# Meeting a surface of tryptophans, arginines and glutamates

How can a small protein grip a surface where broad aromatic rings sit among positive and negative charges? Greasy side chains suit the rings but leave charges unanswered, while a charged side chain helps only beside its opposite. That is the problem posed by the target, adenosine 5'-phosphosulfate reductase from Betaproteobacteria, an enzyme of sulfur metabolism. The binder is a minibinder of 72 residues. No binding measurement supports what follows: structures and outcomes alike are computed predictions.

Target sequence: MPAPLAARWQALLADLARIADAHPDALLASSMGVEDTLLIHAVAQLPRPLEVFMLDTGRLHAETLAMVDVVRARYGIEVRVMHPDPEAVRAHVAAHGEFAFYESVELRKACCGIRKVEPLRRALAGHAAWITGQRREQSLTRAELSETEWDDTFGLRKFNPLASWTADEVWGVVRALDVPYNPLHDRGYPSIGCEPCTRAVRPGEDPRAGRWWWEQRDSRECGLHAGNLRAAGRPGVRPRDPLPADAAGPTATADTTATADTTAARAITDPLDPPRSTDTPNTPDTPNTTDTDITEASTS

Starting binder sequence: MENLSLEELAEAVRERFPKKGERLYFLGRLVDSEAGASGLSEEEKEFLEEAREAYEKNEFTDEEESQKVFAR

## The surface and the first binder

What does each side bring? The target offers the aromatics Phe99, Tyr102, Trp213 and Trp214, the bases Arg187, Arg199 and Arg202, and the acids Glu98, Glu195 and Glu205. The starting binder meets them mainly with helix 2 and the loop after it. Its Leu24 and Leu27 lie against the tryptophans, Tyr25 reaches Phe99, Tyr102, Pro196 and Glu195, and Arg29 holds Glu195 and Thr198. In the loop, Asp32 and Glu34 pair with Arg187 while Val31 rests on Arg199. From helix 4, Glu63 pairs with Arg202. This design is the first baseline.

## Helix 2 and the loop facing Arg187

What happens with alanine in place of Lys20, methionine in place of Leu24 and lysine in place of Glu34? The variant is level with the baseline by the score, so the baseline stays. On helix 2, Lys20 only grazes the target's Tyr102 and Glu103, and Ala20 makes no lasting contact. Met24 keeps Leu24's place against Tyr102, Trp213 and Trp214, probably because both side chains are nonpolar. In the loop, Glu34 loses its salt bridge to Arg187 on becoming lysine, yet the binder also settles into a different pose, so the cost of that loss cannot be read off.

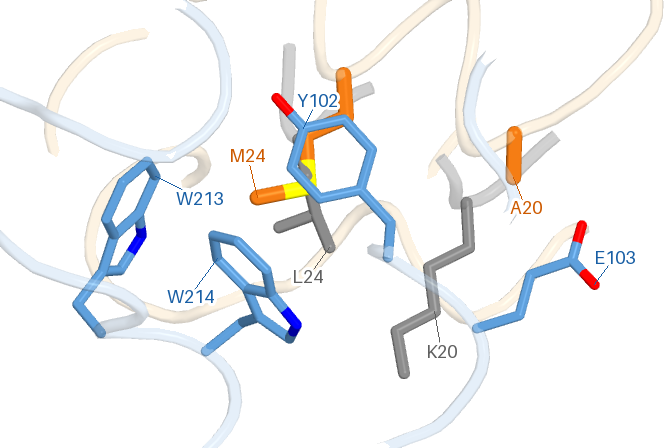
Methionine in place of Leu24 and alanine in place of Lys20, near target residues Tyr102, Glu103, Trp213 and Trp214; old side chains are gray, new ones orange and target residues blue. Dashes in these pictures mark polar contacts in a single prediction; the description keeps to bonds found in a majority of the models.

Can the loop take aspartate in place of Glu34 together with tyrosine in place of Gly36? The pair is inferior by the score, and the baseline is kept. Glu34 pairs with the target's Arg187 through its side chain and also bonds to it through its backbone; Gly36 just brushes Glu195. Aspartate keeps the negative charge on a shorter side chain, which may reach Arg187 less well. The variant has no reliable predicted pose, so neither substitution can be blamed by itself.

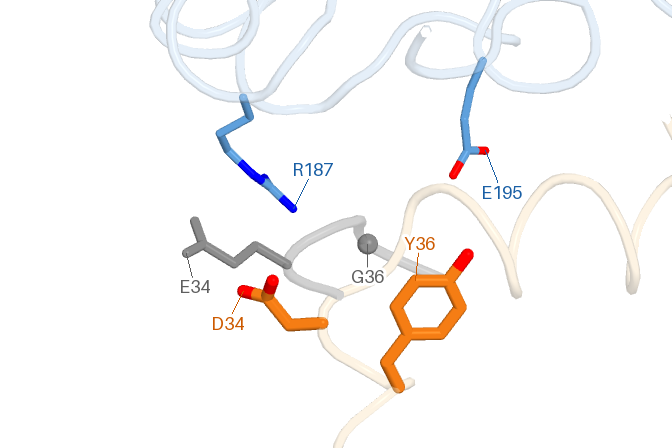
Aspartate in place of Glu34 and tyrosine in place of Gly36, near target residues Arg187 and Glu195.

How does the interface respond to isoleucine in place of Leu24, tyrosine in place of Arg29 and aspartate in place of Gln67? The predicted effect is negative, and the baseline does not change. Leu24 covers Tyr102, Trp213 and Trp214, while Arg29, further along helix 2, lies against Glu195 and bonds to the backbone of Glu195 and Thr198. Gln67, on helix 4, lightly meets Trp213. Tyrosine lacks arginine's positive charge, a plausible loss beside Glu195, but the three changes arrive together and the new contacts are not reliably modelled.

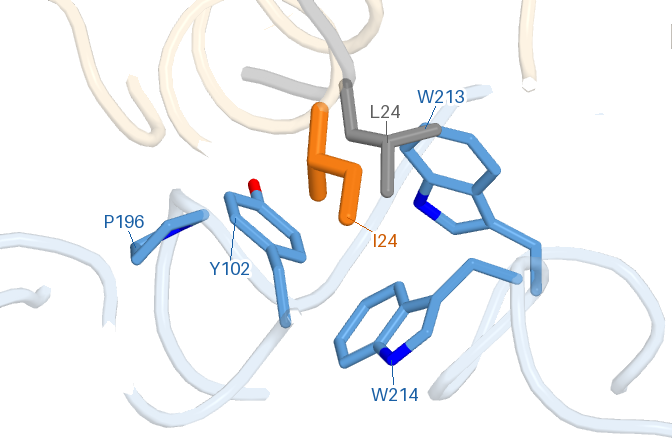
Isoleucine in place of Leu24, laid onto the earlier design's pose, near target residues Tyr102, Pro196, Trp213 and Trp214.

And methionine in place of Arg29, serine in place of Glu34 and glutamate in place of Ala35? This combination is far inferior by the score, and it is not carried forward. Arg29 serves Glu195 and Thr198, Glu34 serves Arg187, and Ala35 skims Arg187 and Tyr189. Two charged side chains give way to uncharged ones, so lost charge pairing is a likely contributor. Glu35 adds a negative charge close by, but with no dependable pose its role stays unknown.

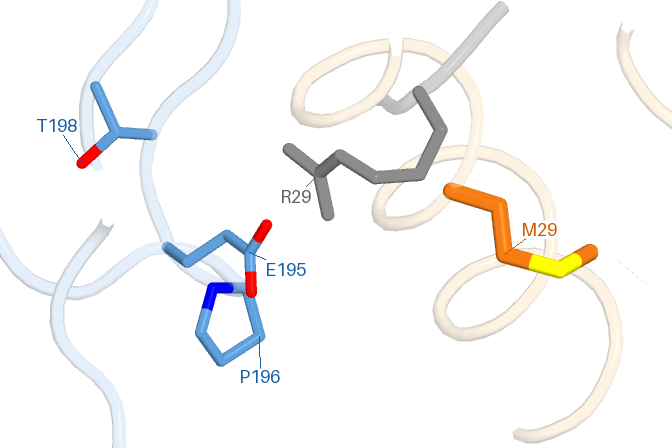
Methionine in place of Arg29, laid onto the earlier design's pose, near target residues Glu195, Pro196 and Thr198.

## Tyr25, Val31 and the turns around them

Does this region accept lysine in place of Tyr25 and arginine in place of Val31? The predicted effect is strongly negative, and the baseline holds. On helix 2, Tyr25 lies against Phe99, Tyr102 and Pro196 and hydrogen-bonds to Glu195; in the following loop, Val31 rests on Arg199. Arginine at position 31 would place positive charge near positive charge, a probable source of repulsion. The prediction gives no trustworthy pose, and this round cannot divide the loss between the two positions.

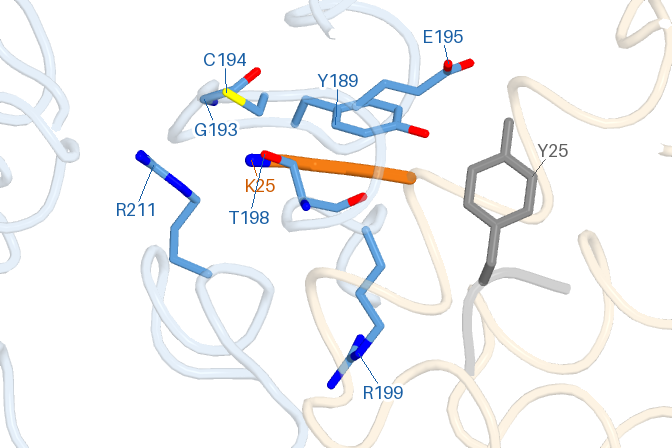
Lysine in place of Tyr25, laid onto the earlier design's pose, near target residues Tyr189, Gly193, Cys194, Glu195, Thr198, Arg199 and Arg211.

What do valine in place of Gly28, phenylalanine in place of Ala37 and tyrosine in place of Phe60 do? Together they are inferior by the score, leaving the baseline as it is. All three original residues sit at the edge of the contact: Gly28 on helix 2 near Arg199 and Trp213, Ala37 in a loop near Glu195, and Phe60 in another loop near Arg202. Each new side chain is larger, so crowding is possible. Without a firm pose, that remains a guess.

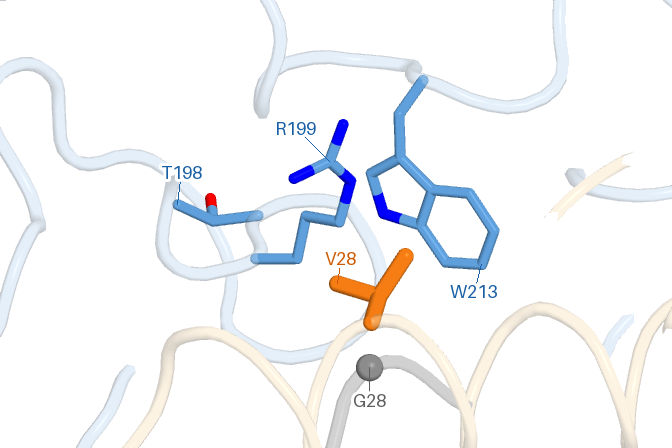
Valine in place of Gly28, laid onto the earlier design's pose, near target residues Thr198, Arg199 and Trp213.

How much rests on the ring at position 25, if serine stands in place of Tyr25 and nothing else changes? The variant is inferior by the score, and Tyr25 remains in the baseline. Here the loss belongs to one substitution. Tyr25 touches Phe99, Tyr102 and Pro196 and bonds to Glu195; serine is polar too, but it has no ring to spread over those neighbors, which probably matters. The variant's own contacts cannot be modelled with confidence.

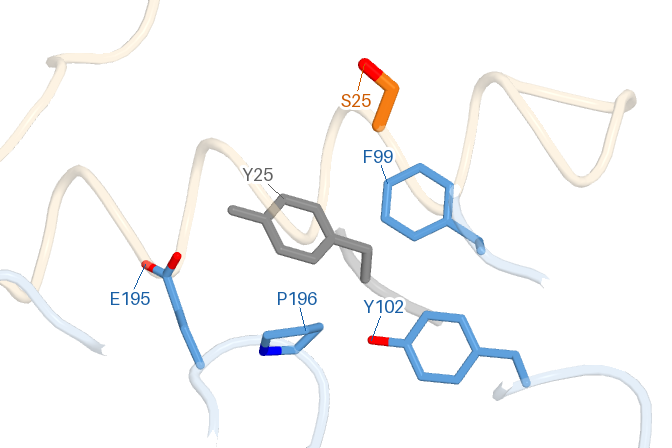
Serine in place of Tyr25, laid onto the earlier design's pose, near target residues Phe99, Tyr102, Glu195 and Pro196.

What if the loop carries aspartate in place of Val31, again as a lone substitution? It is superior by the score and becomes the new baseline. Val31 lies against Arg199; Asp31 instead touches Ala200 and Arg202 and forms a salt bridge with Arg202. A negative side chain plausibly suits this arginine-rich patch better than a nonpolar one. The pose changes as well, so the gain may not come from that single contact.

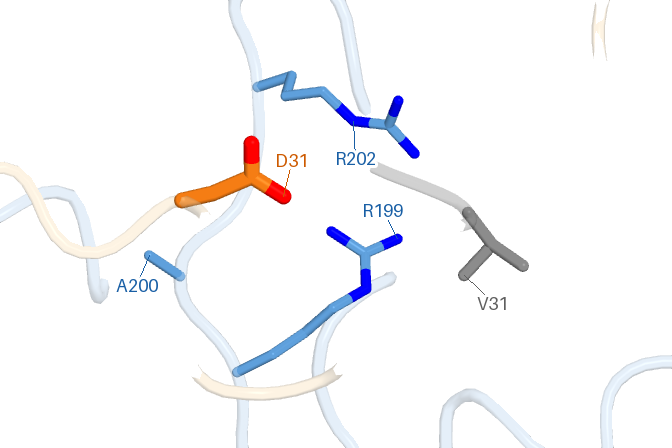
Aspartate in place of Val31, with the old binder laid onto the new pose, near target residues Arg199, Ala200 and Arg202.

## Helix 4 and the tryptophan pair

Can helix 2 hold proline in place of Leu24 while helix 4 takes aspartate in place of Glu64? The result is far inferior by the score, and the baseline stays put. Leu24 now lies on Tyr102 and Trp213, whereas Glu64 has no lasting target contact. Proline fits poorly inside a helix, so it may disturb the segment that presents Tyr25 and Arg29. No credible pose emerges to confirm this, and the share due to Asp64 is not separated here.

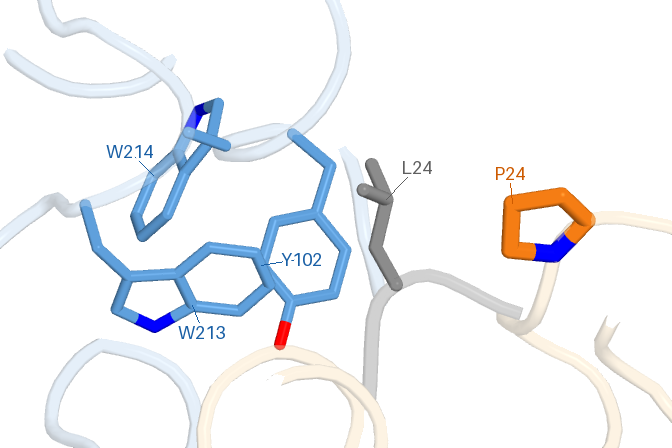
Proline in place of Leu24, laid onto the earlier design's pose, near target residues Tyr102, Trp213 and Trp214.

What follows from serine in place of Glu22, glycine in place of Glu59 and leucine in place of Gln67? The predicted effect is positive, and all three substitutions enter the baseline. Position 22, on helix 2, grazes Phe99 before and after, and position 59, in a loop, touches nothing lasting either way. Leu67 is the visible change: it rests on Trp213 and Trp214, where Gln67 has no stable contact, and a nonpolar side chain probably suits those rings. The pose also shifts, however. Glu63 gains a salt bridge with Arg199, while Leu24 leaves Trp213 and binder Glu56 loses its salt bridge with Arg202.

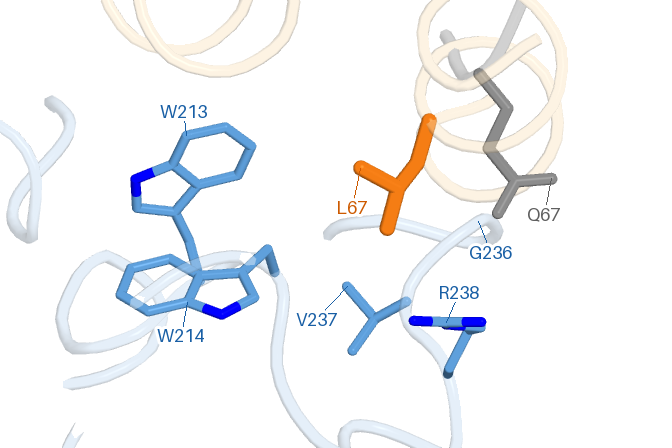
Leucine in place of Gln67, with the old binder laid onto the new pose, near target residues Trp213, Trp214, Gly236, Val237 and Arg238.

How does the interface take glutamate in place of Gly39 and phenylalanine in place of Glu63? The pair is superior by the score and moves the baseline forward. Gly39, in a loop, has no lasting contact; Glu39 lies against Phe99, though close to the like charges of Glu98 and Glu195. On helix 4, Glu63 gives up its salt bridge with Arg199, and Phe63 covers Arg199 and Trp213 instead. Aromatic contact with Trp213 may help repay the lost charge pair. Phe60 also gains a backbone hydrogen bond to Arg202, and Leu27 loses Trp213. Which substitution matters more is unresolved.

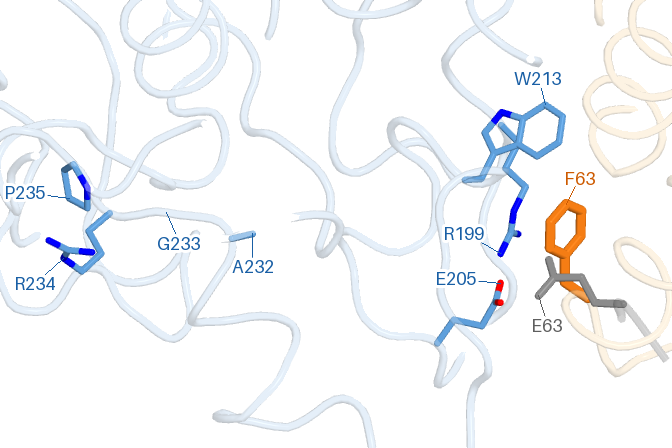
Phenylalanine in place of Glu63, near target residues Arg199, Glu205, Trp213, Ala232, Gly233, Arg234 and Pro235.

## The two helices and their connecting loops

Do methionine in place of Leu24 and leucine in place of Phe60 fit this newer baseline? They are inferior by the score, and neither is kept. Met24 touches both Tyr102 and Trp213, one more partner than Leu24 has here, so that contact does not account for the result. Elsewhere, position 60 loses its backbone bond to Arg202, Arg29 loses its bonds to the backbone of Glu195 and Thr198, and Asp32 loses its salt bridge with Arg187. Asp31 gains one with Arg199. The lost polar contacts plausibly outweigh the gains.

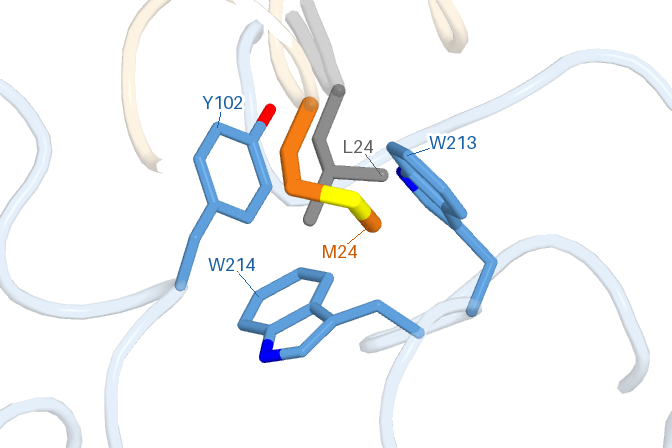
Methionine in place of Leu24, near target residues Tyr102, Trp213 and Trp214.

What is the effect of glycine in place of Glu39, glutamate in place of Gly59 and glutamine in place of Leu67? It is strongly negative by prediction, and the baseline is retained. Glu39 gives up Phe99, position 59 remains without lasting contact, and Gln67 keeps Trp213 but leaves Trp214. Glutamine's polarity is probably a poorer match for the paired rings. Ser38 also loses its bonds to Glu195, although Arg29 gains a salt bridge there, so the drop has several possible sources.

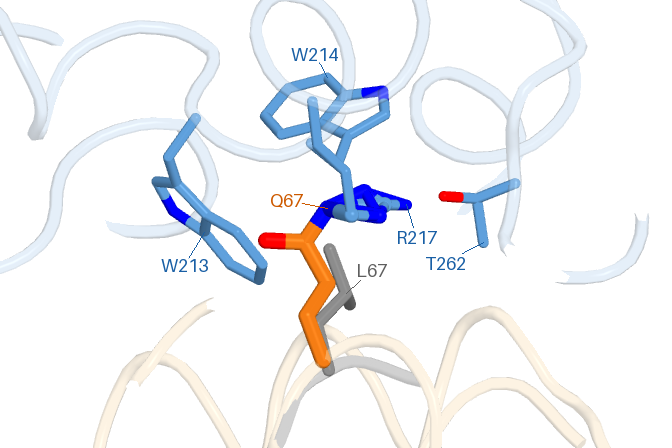
Glutamine in place of Leu67, near target residues Trp213, Trp214, Arg217 and Thr262.

Can aspartate stand in place of both Thr61 and Glu64? The double substitution is inferior by the score, so the baseline is unchanged. Position 61, in the loop before helix 4, brushes Arg202 with either side chain, and position 64 has no stable contact with either. The visible losses lie elsewhere: Tyr25 lets go of Glu195, and Arg29 loses its bond to that residue's backbone. Why changes at 61 and 64 should coincide with this is not explained by the contacts.

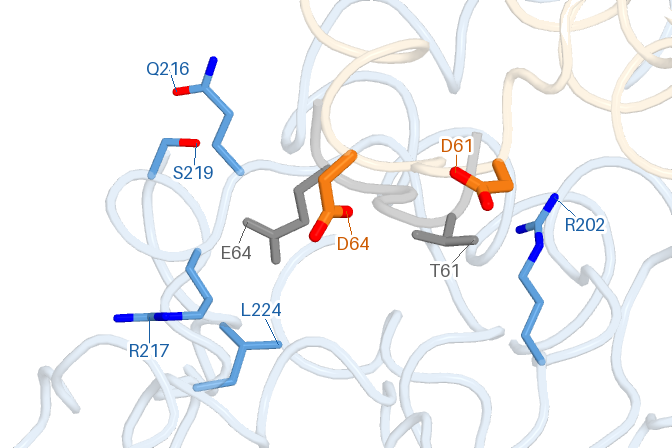
Aspartate in place of Glu64 and of Thr61, near target residues Arg202, Gln216, Arg217, Ser219 and Leu224.

What becomes of the polar contacts with asparagine in place of Arg29, valine in place of Glu34 and asparagine in place of Lys68? The variant is far inferior by the score and is set aside. Asn29 has no lasting contact where Arg29 held Glu195 and Thr198. Val34 turns up against Trp213, and the salt bridge from Glu34 to Arg187 is gone. Asn68, on helix 4, merely brushes Arg217. Losing two charged partners is a reasonable explanation, but the pose shifts and Tyr25 also leaves Glu195 and Pro196.

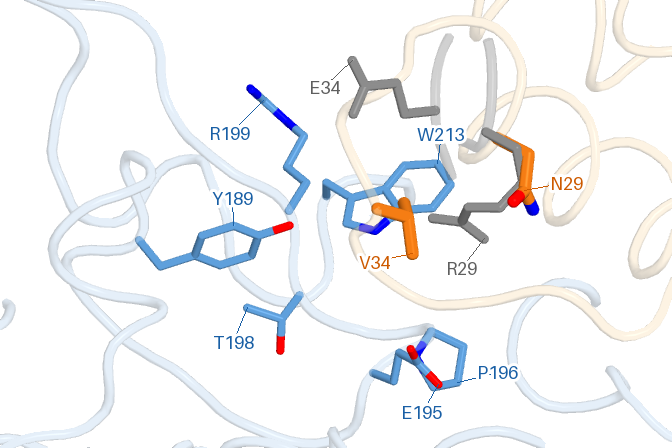
Valine in place of Glu34 and asparagine in place of Arg29, with the old binder laid onto the new pose, near target residues Tyr189, Glu195, Pro196, Thr198, Arg199 and Trp213.

Does a single aspartate in place of Glu64 make a difference? It does: the predicted effect is negative, and Glu64 stays in the baseline. Neither side chain holds a stable target contact, and both carry the same charge. Ser22 gains contact with Phe99, while Glu34 rests less firmly on Arg187 and Phe60 loses its backbone bond to Arg202. These distant changes accompany the loss, but the contacts do not show how position 64 causes them.

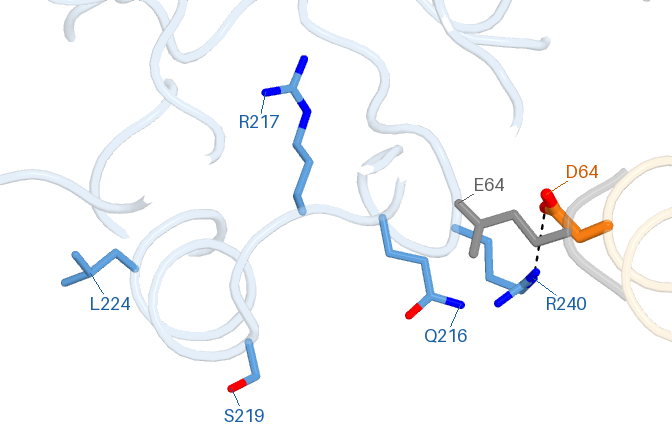
Aspartate in place of Glu64, near target residues Gln216, Arg217, Ser219, Leu224 and Arg240.

## What this target wants from a binder

Which design stands at the end? It is the baseline with Ser22, Asp31, Glu39, Gly59, Phe63 and Leu67, far superior to the starting binder by the score.

Final binder sequence: MENLSLEELAEAVRERFPKKGSRLYFLGRLDDSEAGASELSEEEKEFLEEAREAYEKNGFTDFEESLKVFAR

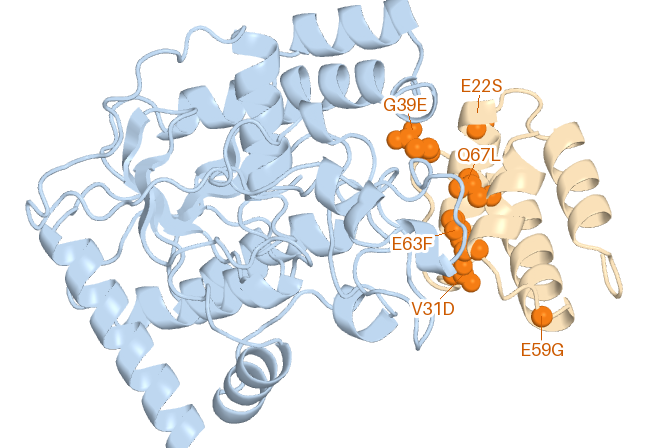
The whole final complex, with the target pale blue, the binder pale orange and the side chains that differ from the start shown as orange spheres.

Which positions carry the interface, and with what chemistry? The clearest lessons come from lone substitutions. The predictions favor tyrosine at 25, where an aromatic ring meets Phe99, Tyr102 and Pro196 and a polar group meets Glu195; serine alone is inferior. They favor a negative side chain at 31, near Arg202. They also favor glutamate over aspartate at 64, for reasons the contacts leave open.

Other lessons are less certain, because the substitutions came in groups. Nonpolar side chains appear to suit the tryptophans: leucine at 67 and phenylalanine at 63 both arrive in superior combinations. Leucine remains the choice at 24, where methionine is level in one group and inferior in another, and proline is best avoided within the helix. Arginine at 29 is worth keeping near Glu195, since tyrosine, methionine and asparagine all appear in inferior groups. Glutamate at 34 suits Arg187, though a group containing lysine there comes out level, so its salt bridge may not be indispensable. Glutamate at 39 also belongs to a superior pair, despite its acidic neighbors.

What should a designer avoid? The predictions advise against removing the ring at 25 and, more tentatively, against adding positive charge beside the arginines or trading nonpolar cover over the tryptophans for polar side chains. They also caution against judging a position by its direct contacts alone, as position 64 shows.